Fitting a nanobody to a Rhodobacterales CI repressor

The site on this CI repressor from Rhodobacterales poses a problem of mixed chemistry. Short helices and loops place oily side chains beside polar ones, charges and exposed backbone. A binder has to cover the nonpolar surface without stranding groups that would otherwise hydrogen-bond to water. Here the binder is a 126-residue nanobody, and all the structures and changes in binding come from computation, with nothing measured at the bench.

The target, which may be one domain of the repressor: MKNLIHIWPTVADLADDLGLPYQTVHSWTARGIPAKRYAEIITAARRKGHALSFEDLAGPLDNEDAA

The starting nanobody: QVQLVESGGGPVEAGGSLRLSCAASGRTSSTLTMAWFRQAPGKEREFLSVLNLRSGSTSIADSVKGRFTMSRDPAKITVYLQMNGLKPEDTAVYYCAALSKPNPFGFLFEESFADWGQGTQVTVSS

Folding the sequences together gives this model.
Amino acid sequence: MKNLIHIWPTVADLADDLGLPYQTVHSWTARGIPAKRYAEIITAARRKGHALSFEDLAGPLDNEDAA
Amino acid sequence: QVQLVESGGGPVEAGGSLRLSCAASGRTSSTLTMAWFRQAPGKEREFLSVLNLRSGSTSIADSVKGRFTMSRDPAKITVYLQMNGLKPEDTAVYYCAALSKPNPFGFLFEESFADWGQGTQVTVSS
């Protein structure tokens, strides 16, 4: 999964754009993003001028291979 | 712990350039990712750029894209921020940050960075 920090620098930024509680979004840092949220995240990124794909969000990445 | 020391800040005239450096020391063998942030007076801290030390890949904030470039020294844990076309709005304290723990999902926010430098002041005069 690519990092999203250039789109949403903080947990609060992403939570606000999705209309979700901070703690819900923060939990994804430990659990990964639920697949049911991918479409919402892609849509929110597009509104901010960024293209994301399902592949960008899917699956855990080892930190050795990801930024 | 990893210690981070920024350098290269200072006064500069609008339109000028600066190159910031951040040297990492201490337990650097597990450092995976380094980033630059800045904080202007009275504003929240702003993400600028991030670099993956293994792949060399970078991401940069839209607000500075085309003017700022992040790079690394391939021989050591040091990163740079090249800042061109500086504007008075770029006046801020610039911080280096590092991620030294595995993040199993690769999902990065400002909150993910555990190690921070003391910052270096950049002041752009008109």

Residues are numbered sequentially along each chain, without an antibody numbering scheme. In the starting model, the nanobody's third binding loop, CDR3, spreads across the site, with Phe105, Phe107 and Phe109 all against the target. Beside it, framework and CDR2 residues meet the target's Ile5, His6 and Pro9. Each trial mutates the working design, the best one so far, and is compared with it.

Trial 1 makes p.Phe105Asp, and the variant scores level with the working design. The binder's phenylalanine rests on the target's Ala30, Arg31, Gly32 and Pro60, whereas aspartate only grazes Arg31, Gly32 and Ile33. Trading a large ring for a small charged group has no clear cost, which suggests that this packing contributes little. The mutation is not kept.

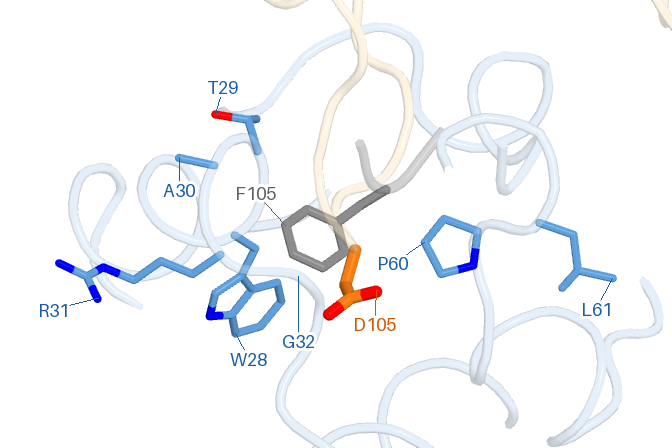
The p.Phe105Asp mutation near the target's Ala30, Arg31, Gly32 and Pro60, with the old side chain gray, the new one orange and target residues blue. In every panel, a dashed line is a polar contact in that particular model; the description keeps to bonds found in a majority of the models.

In trial 2, p.Asn103Tyr leaves the score essentially unchanged. Asparagine in this CDR3 position brushes the target's Thr29 and Leu61. Tyrosine settles more fully against Thr29, and the binder's Phe107 picks up Gly32. The added contact brings no predicted advantage, so Asn103 stays.

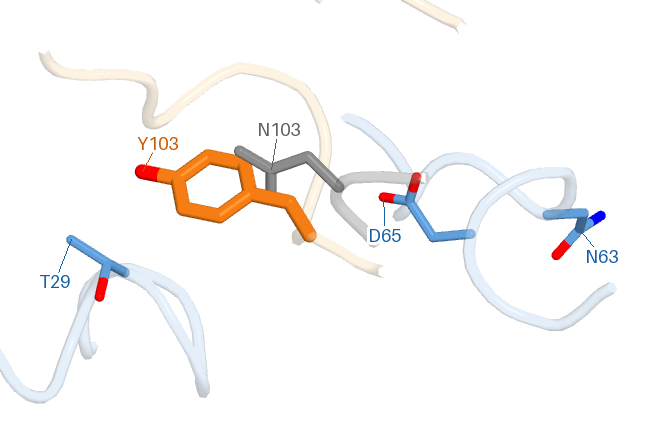
The p.Asn103Tyr mutation with the target's Thr29, Asn63 and Asp65.

Trial 3 introduces p.Phe107Val, which scores far above the working design. Phenylalanine lies against the target's Met1, Leu4, Trp28 and Ile33, and valine keeps all of these except Leu4. Further along CDR3, Phe109 now reaches the target's Val25, and Glu111 gains a hydrogen bond to the target's Tyr22. A plausible reading is that this hydrophobic patch suits a compact side chain, and removing the ring lets the rest of the loop seat better. Val107 is carried forward.

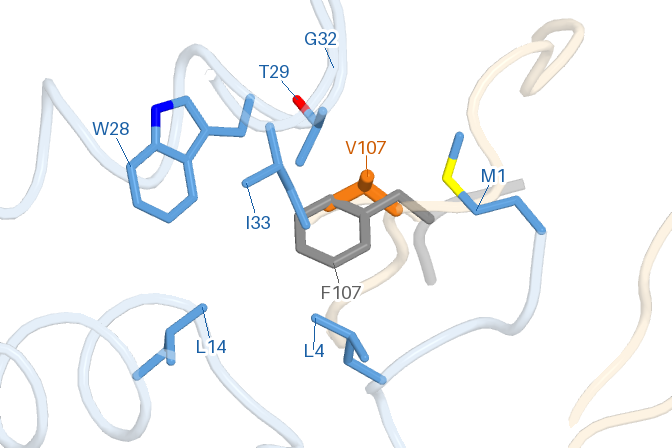
The p.Phe107Val mutation among the target's Met1, Leu4, Trp28 and Ile33.

With p.Gly106Gln, trial 4 falls far below the working design. The binder's glycine lightly touches the target's Met1, Lys2 and Asn3, and glutamine makes similarly faint contact with Lys2 and Thr29. In CDR2, Ser59 loses its hold on the target's His6. These small shifts hardly explain so large a drop. Glycine can adopt backbone angles that other residues resist, and the loop may need that freedom here. Gly106 remains.

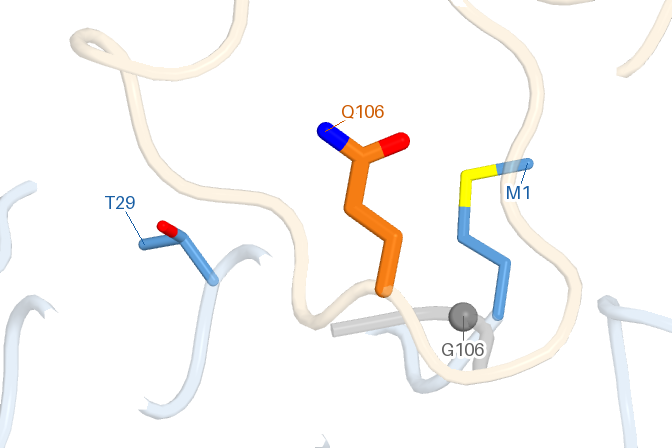
The p.Gly106Gln mutation near the target's Met1 and Thr29, with the old binder overlaid on the new pose.

Trial 5 moves to CDR2 with p.Val50His and scores below the working design. Valine sits against the target's Ile5, a natural pairing of two branched hydrocarbons. The larger, more polar histidine lies against Asn3 instead. CDR3 shifts too: Asn103 meets the target's Ala30, Gly106 forms a backbone hydrogen bond with Lys2, and Leu108 reaches Met1, while Phe109 loses the target's Trp8 and Val25. The new contacts apparently fail to repay the lost hydrophobic ones, and Val50 is retained.

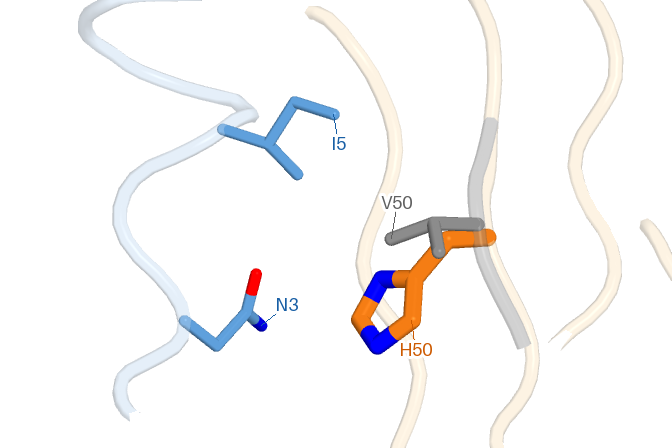
The p.Val50His mutation beside the target's Asn3 and Ile5.

The mutation in trial 6 is p.Phe109Asn, and it scores far below the working design. The binder's Phe109 is nestled among the target's Trp8, Pro9, Thr10, Val11, Leu14, Val25 and Thr29. With asparagine, the complex cannot be modelled reliably, so there are no new contacts to interpret. A small polar amide would be a poor filler for this largely nonpolar pocket, which suggests that the ring acts as an anchor. Phe109 stays.

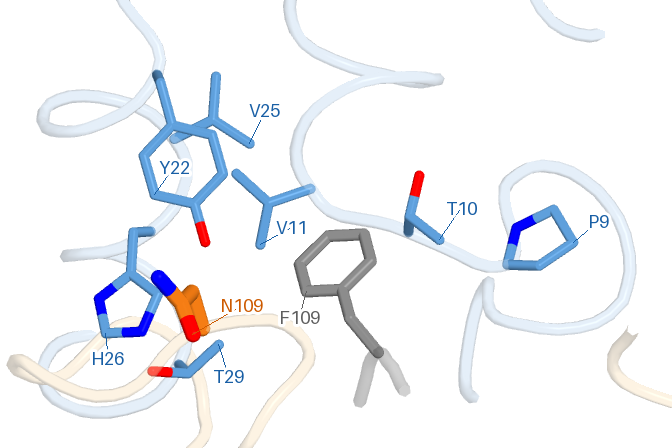
The p.Phe109Asn variant overlaid on the earlier design's pose, near the target's Pro9, Thr10, Val11, Val25 and Thr29.

Trial 7 combines p.Ser59Thr, p.Asn103Leu and p.Phe105Leu, and comes out about even with the working design. Threonine contacts the target's His6 as serine does, and Leu103 skims Thr29 as asparagine does. Leu105 makes only light contact with the target's Arg31, Gly32 and Ile33, where phenylalanine lies firmly on Ala30, Arg31 and Gly32. Opposing effects could cancel, but the result agrees with the tolerance already seen at binder positions 103 and 105. None of the three is adopted.

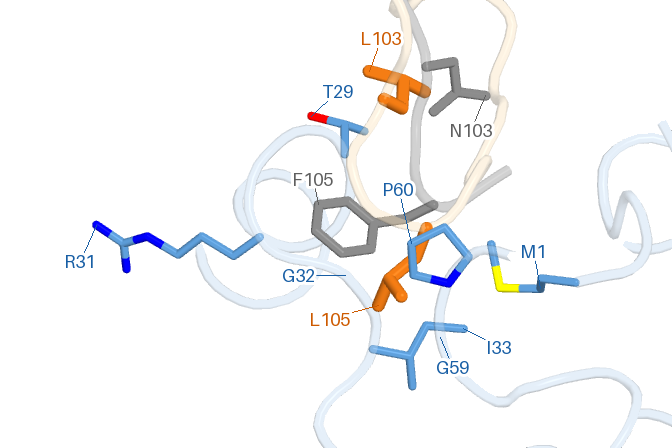
The p.Phe105Leu and p.Asn103Leu mutations near the target's Thr29, Arg31, Gly32 and Ile33.

For trial 8, p.Leu108Val scores above the working design. Leucine grazes the target's Asn3 and Ile5, and valine grazes only Ile5, so direct contact does not explain the gain. Elsewhere in CDR3, Asn103 forms a hydrogen bond to the backbone of the target's Ala30, and Phe105 lies against Pro60. Valine branches close to the backbone and restricts its shape, so it may help arrange the loop between residues 107 and 109. Val108 joins the working design.

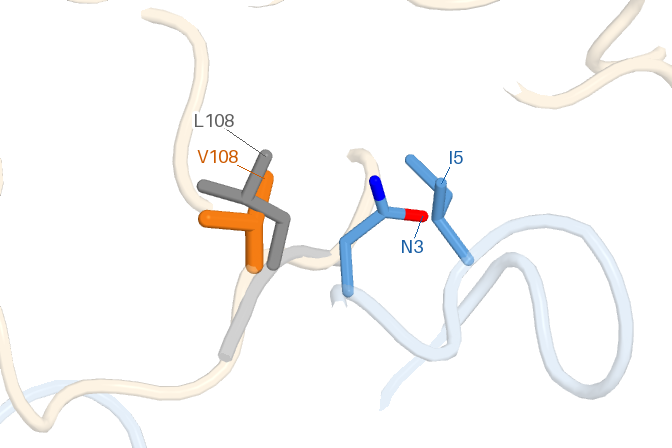
The p.Leu108Val mutation next to the target's Asn3 and Ile5.

Trial 9 applies p.Val107Phe, and the score lands far below the working design. Valine contacts the target's Trp28 and Ile33 and makes a backbone-to-backbone hydrogen bond with Trp28. The restored phenylalanine adds Leu4 and Thr29 but loses that bond. The binder's Asn103 also gives up its bond to Ala30, and Phe109 leaves Val25. This mirrors trial 3 and supports the inference that a ring here touches more of the target at the expense of the whole loop's fit. Val107 is kept.

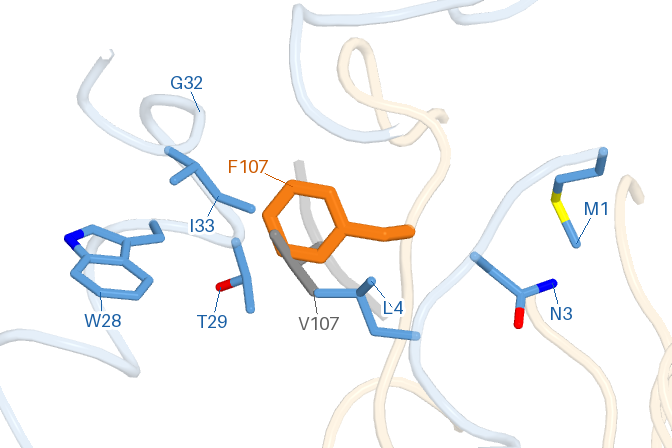
The p.Val107Phe mutation among the target's Leu4, Trp28, Thr29 and Ile33.

In trial 10, p.Glu111Asp scores far below the working design. The binder's glutamate lies along the target's Thr10 and Val11 and hydrogen-bonds to the Val11 backbone. Aspartate makes no lasting contact with the target. Phe109 again loses Val25, although the binder's Asn52 gains contact with the target's Asp62. Both acids carry the same charge, so reach is the likely difference: one methylene shorter, aspartate seems unable to bring its carboxylate to the backbone. Glu111 remains.

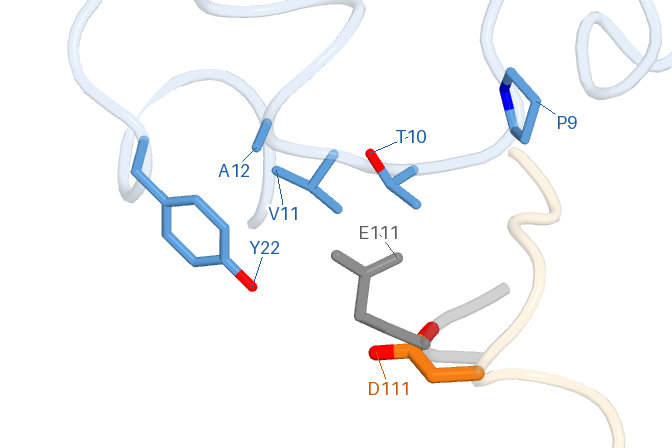
The p.Glu111Asp mutation near the target's Thr10, Val11, Ala12 and Tyr22.

Trial 11 brings together p.Phe105Tyr, p.Gly106Trp and p.Val108Asp, which score far below the working design. Beforehand, Phe105 rests on the target's Gly59 and Pro60, Gly106 skims Met1, Trp28, Thr29 and Gly32, and Val108 brushes Ile5. Afterward, no dependable binding arrangement emerges. Tryptophan could crowd the space that glycine leaves open, and aspartate could put a charge beside a hydrocarbon, but no single mutation can be blamed. All three are discarded.

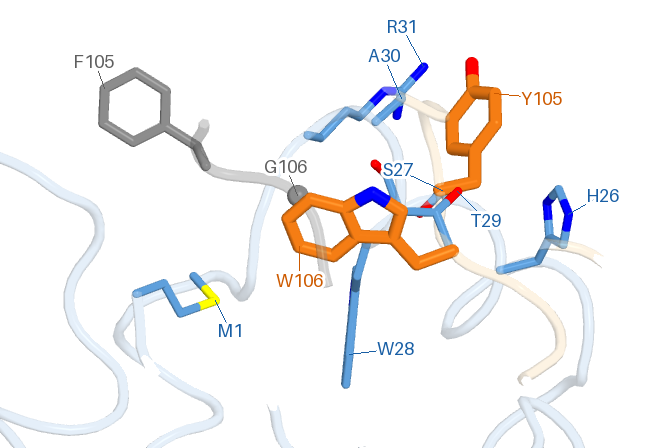
The p.Phe105Tyr and p.Gly106Trp mutations overlaid on the earlier design's pose, near the target's Met1, Trp28, Thr29 and Ala30.

With p.Phe109Leu, trial 12 ends up far below the working design. Leucine keeps the target's Thr10 and Val11 and adds Leu4, but loses phenylalanine's contacts with Trp8, Pro9, Leu14, Val25 and Thr29. The binder appears to resettle: Phe37 meets the target's Ile5, Leu99 and the Pro104 backbone engage Met1, and Val107 slips off Ile33. Taken with the asparagine result, this implies that the pocket needs the size and flat shape of the ring as well as its hydrophobicity. The working design keeps Phe109.

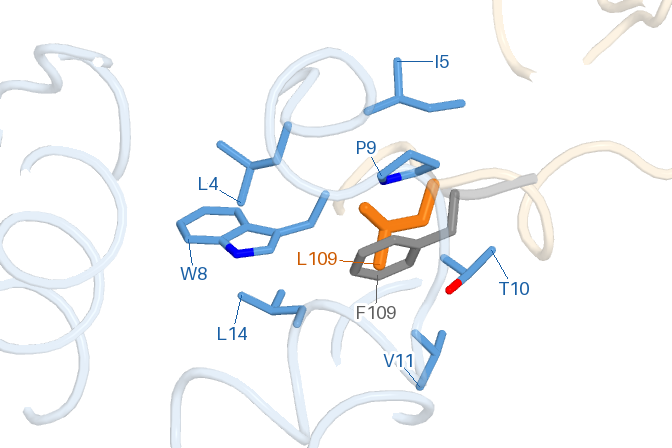
The p.Phe109Leu mutation with the target's Leu4, Trp8, Pro9, Thr10, Val11 and Leu14.

Trial 13 joins p.Thr31Ile and p.Thr33Leu in CDR1 with p.Pro104Gly in CDR3, and the set scores above the working design. Neither threonine has a stable contact with the target, nor does the new Ile31, but Leu33 reaches the target's Leu61. Gly104 gives up proline's faint touch on Pro60, and Asn103 loses its hydrogen bond to the target's Ala30. The leucine pairing may help, as may a more flexible CDR3, though their contributions cannot be separated. All three mutations are carried forward.

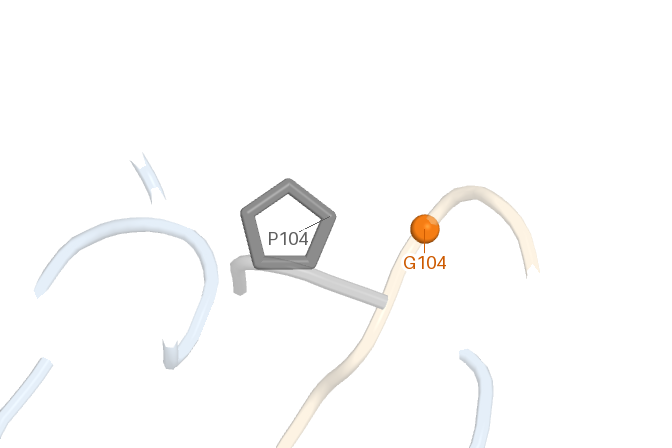
The p.Pro104Gly mutation, with the old binder overlaid on the new pose and no target residue close enough to be drawn.

Trial 14 makes p.Phe105Met and scores on a par with the working design. Phenylalanine now only brushes the target's Pro60 and Leu61, while the flexible methionine lies more closely on Pro60. Since aspartate also changes little at this position, the side chain probably contributes little to predicted binding. Phe105 is left in place.

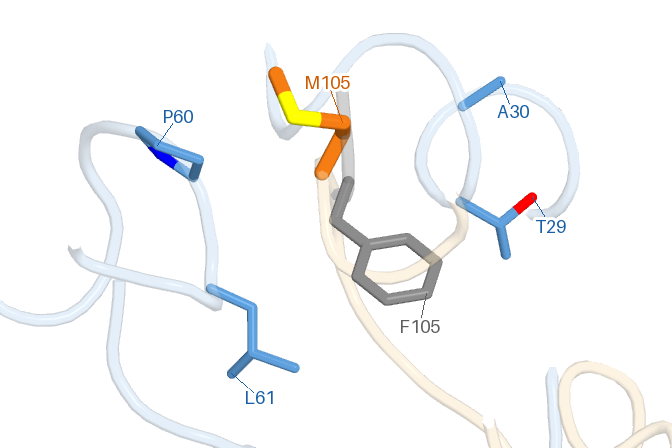
The p.Phe105Met mutation near the target's Pro60 and Leu61.

In trial 15, p.Asn52Met makes no appreciable difference to the score. This CDR2 asparagine just reaches the target's Asp62, and methionine just reaches Asn3 instead. One marginal contact replaces another, as might be expected at the rim of an interface. Asn52 stays.

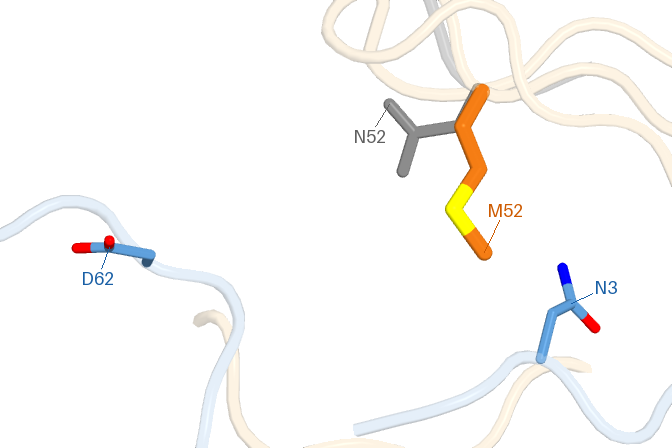
The p.Asn52Met mutation with the target's Asn3 and Asp62.

Trial 16 combines p.Arg54Glu, p.Val107Arg and p.Ser112Gln, and scores far below the working design. Before the change, the binder's Arg54 forms a salt bridge with the target's Asp62, and Ser112 grazes Thr29. Val107 sits against the target's Met1, Trp28 and Ile33, with its backbone bonded to Trp28. The variant yields no trustworthy model of the complex. Glutamate would face a like charge, and arginine would push a long, charged chain into a hydrophobic patch. Either could be harmful, but this trial isolates neither, and the set is dropped.

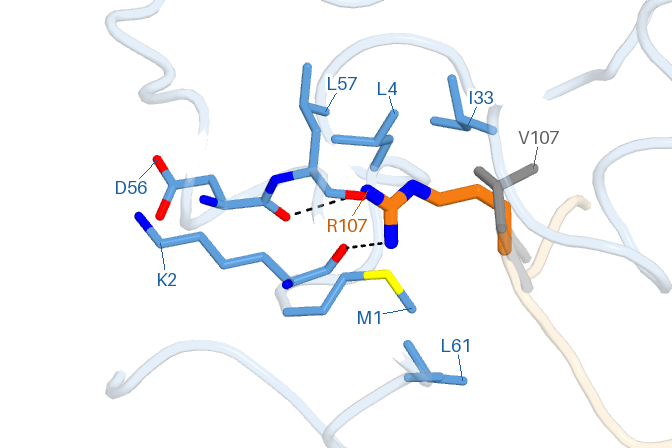
The p.Val107Arg mutation near the target's Met1, Lys2, Leu4 and Ile33.

The best design overall is the one from trial 13, carrying p.Thr31Ile, p.Thr33Leu, p.Pro104Gly, p.Phe107Val and p.Leu108Val. It scores far above the starting nanobody, and its interface is predicted with confidence.

Its sequence: QVQLVESGGGPVEAGGSLRLSCAASGRTSSILLMAWFRQAPGKEREFLSVLNLRSGSTSIADSVKGRFTMSRDPAKITVYLQMNGLKPEDTAVYYCAALSKPNGFGVVFEESFADWGQGTQVTVSS

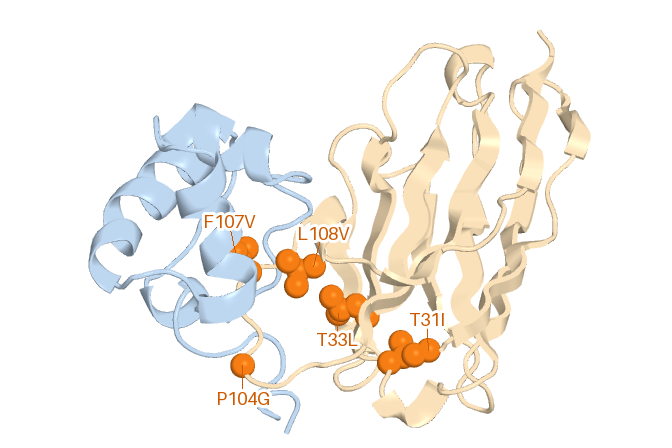
The whole final complex, with the target pale blue, the binder pale orange and the side chains that differ from the start shown as orange spheres.

For this target, the predictions favor a closely fitted stretch of CDR3 from binder position 107 to 111. A compact hydrophobic valine at 107 suits the target's Met1, Trp28 and Ile33, and valine is preferred to leucine at 108. Phenylalanine at 109 fills the pocket that includes the target's Trp8, Val11, Leu14 and Val25. The backbone of Glu110 pairs with the target's Pro9, and position 111 needs glutamate's length to reach the Val11 backbone.

Around this core, the models favor glycine at binder position 106 and a small nonpolar residue at 50, facing the target's Ile5. The binder's Phe47 and Ser59 meet the target's His6, and its framework Asp62 hydrogen-bonds to the target's His50. Binder Leu33 against target Leu61 and binder Arg54 against target Asp62 are sensible pairings, though neither is tested alone. Binder positions 52, 103 and 105 look tolerant. The changes to avoid are a bulky ring at 107, a smaller or polar residue at 109, a shorter acid at 111, glutamine at 106 and histidine at 50. Extra contact is a poor guide by itself, and the predictions favor whatever keeps the central loop seated.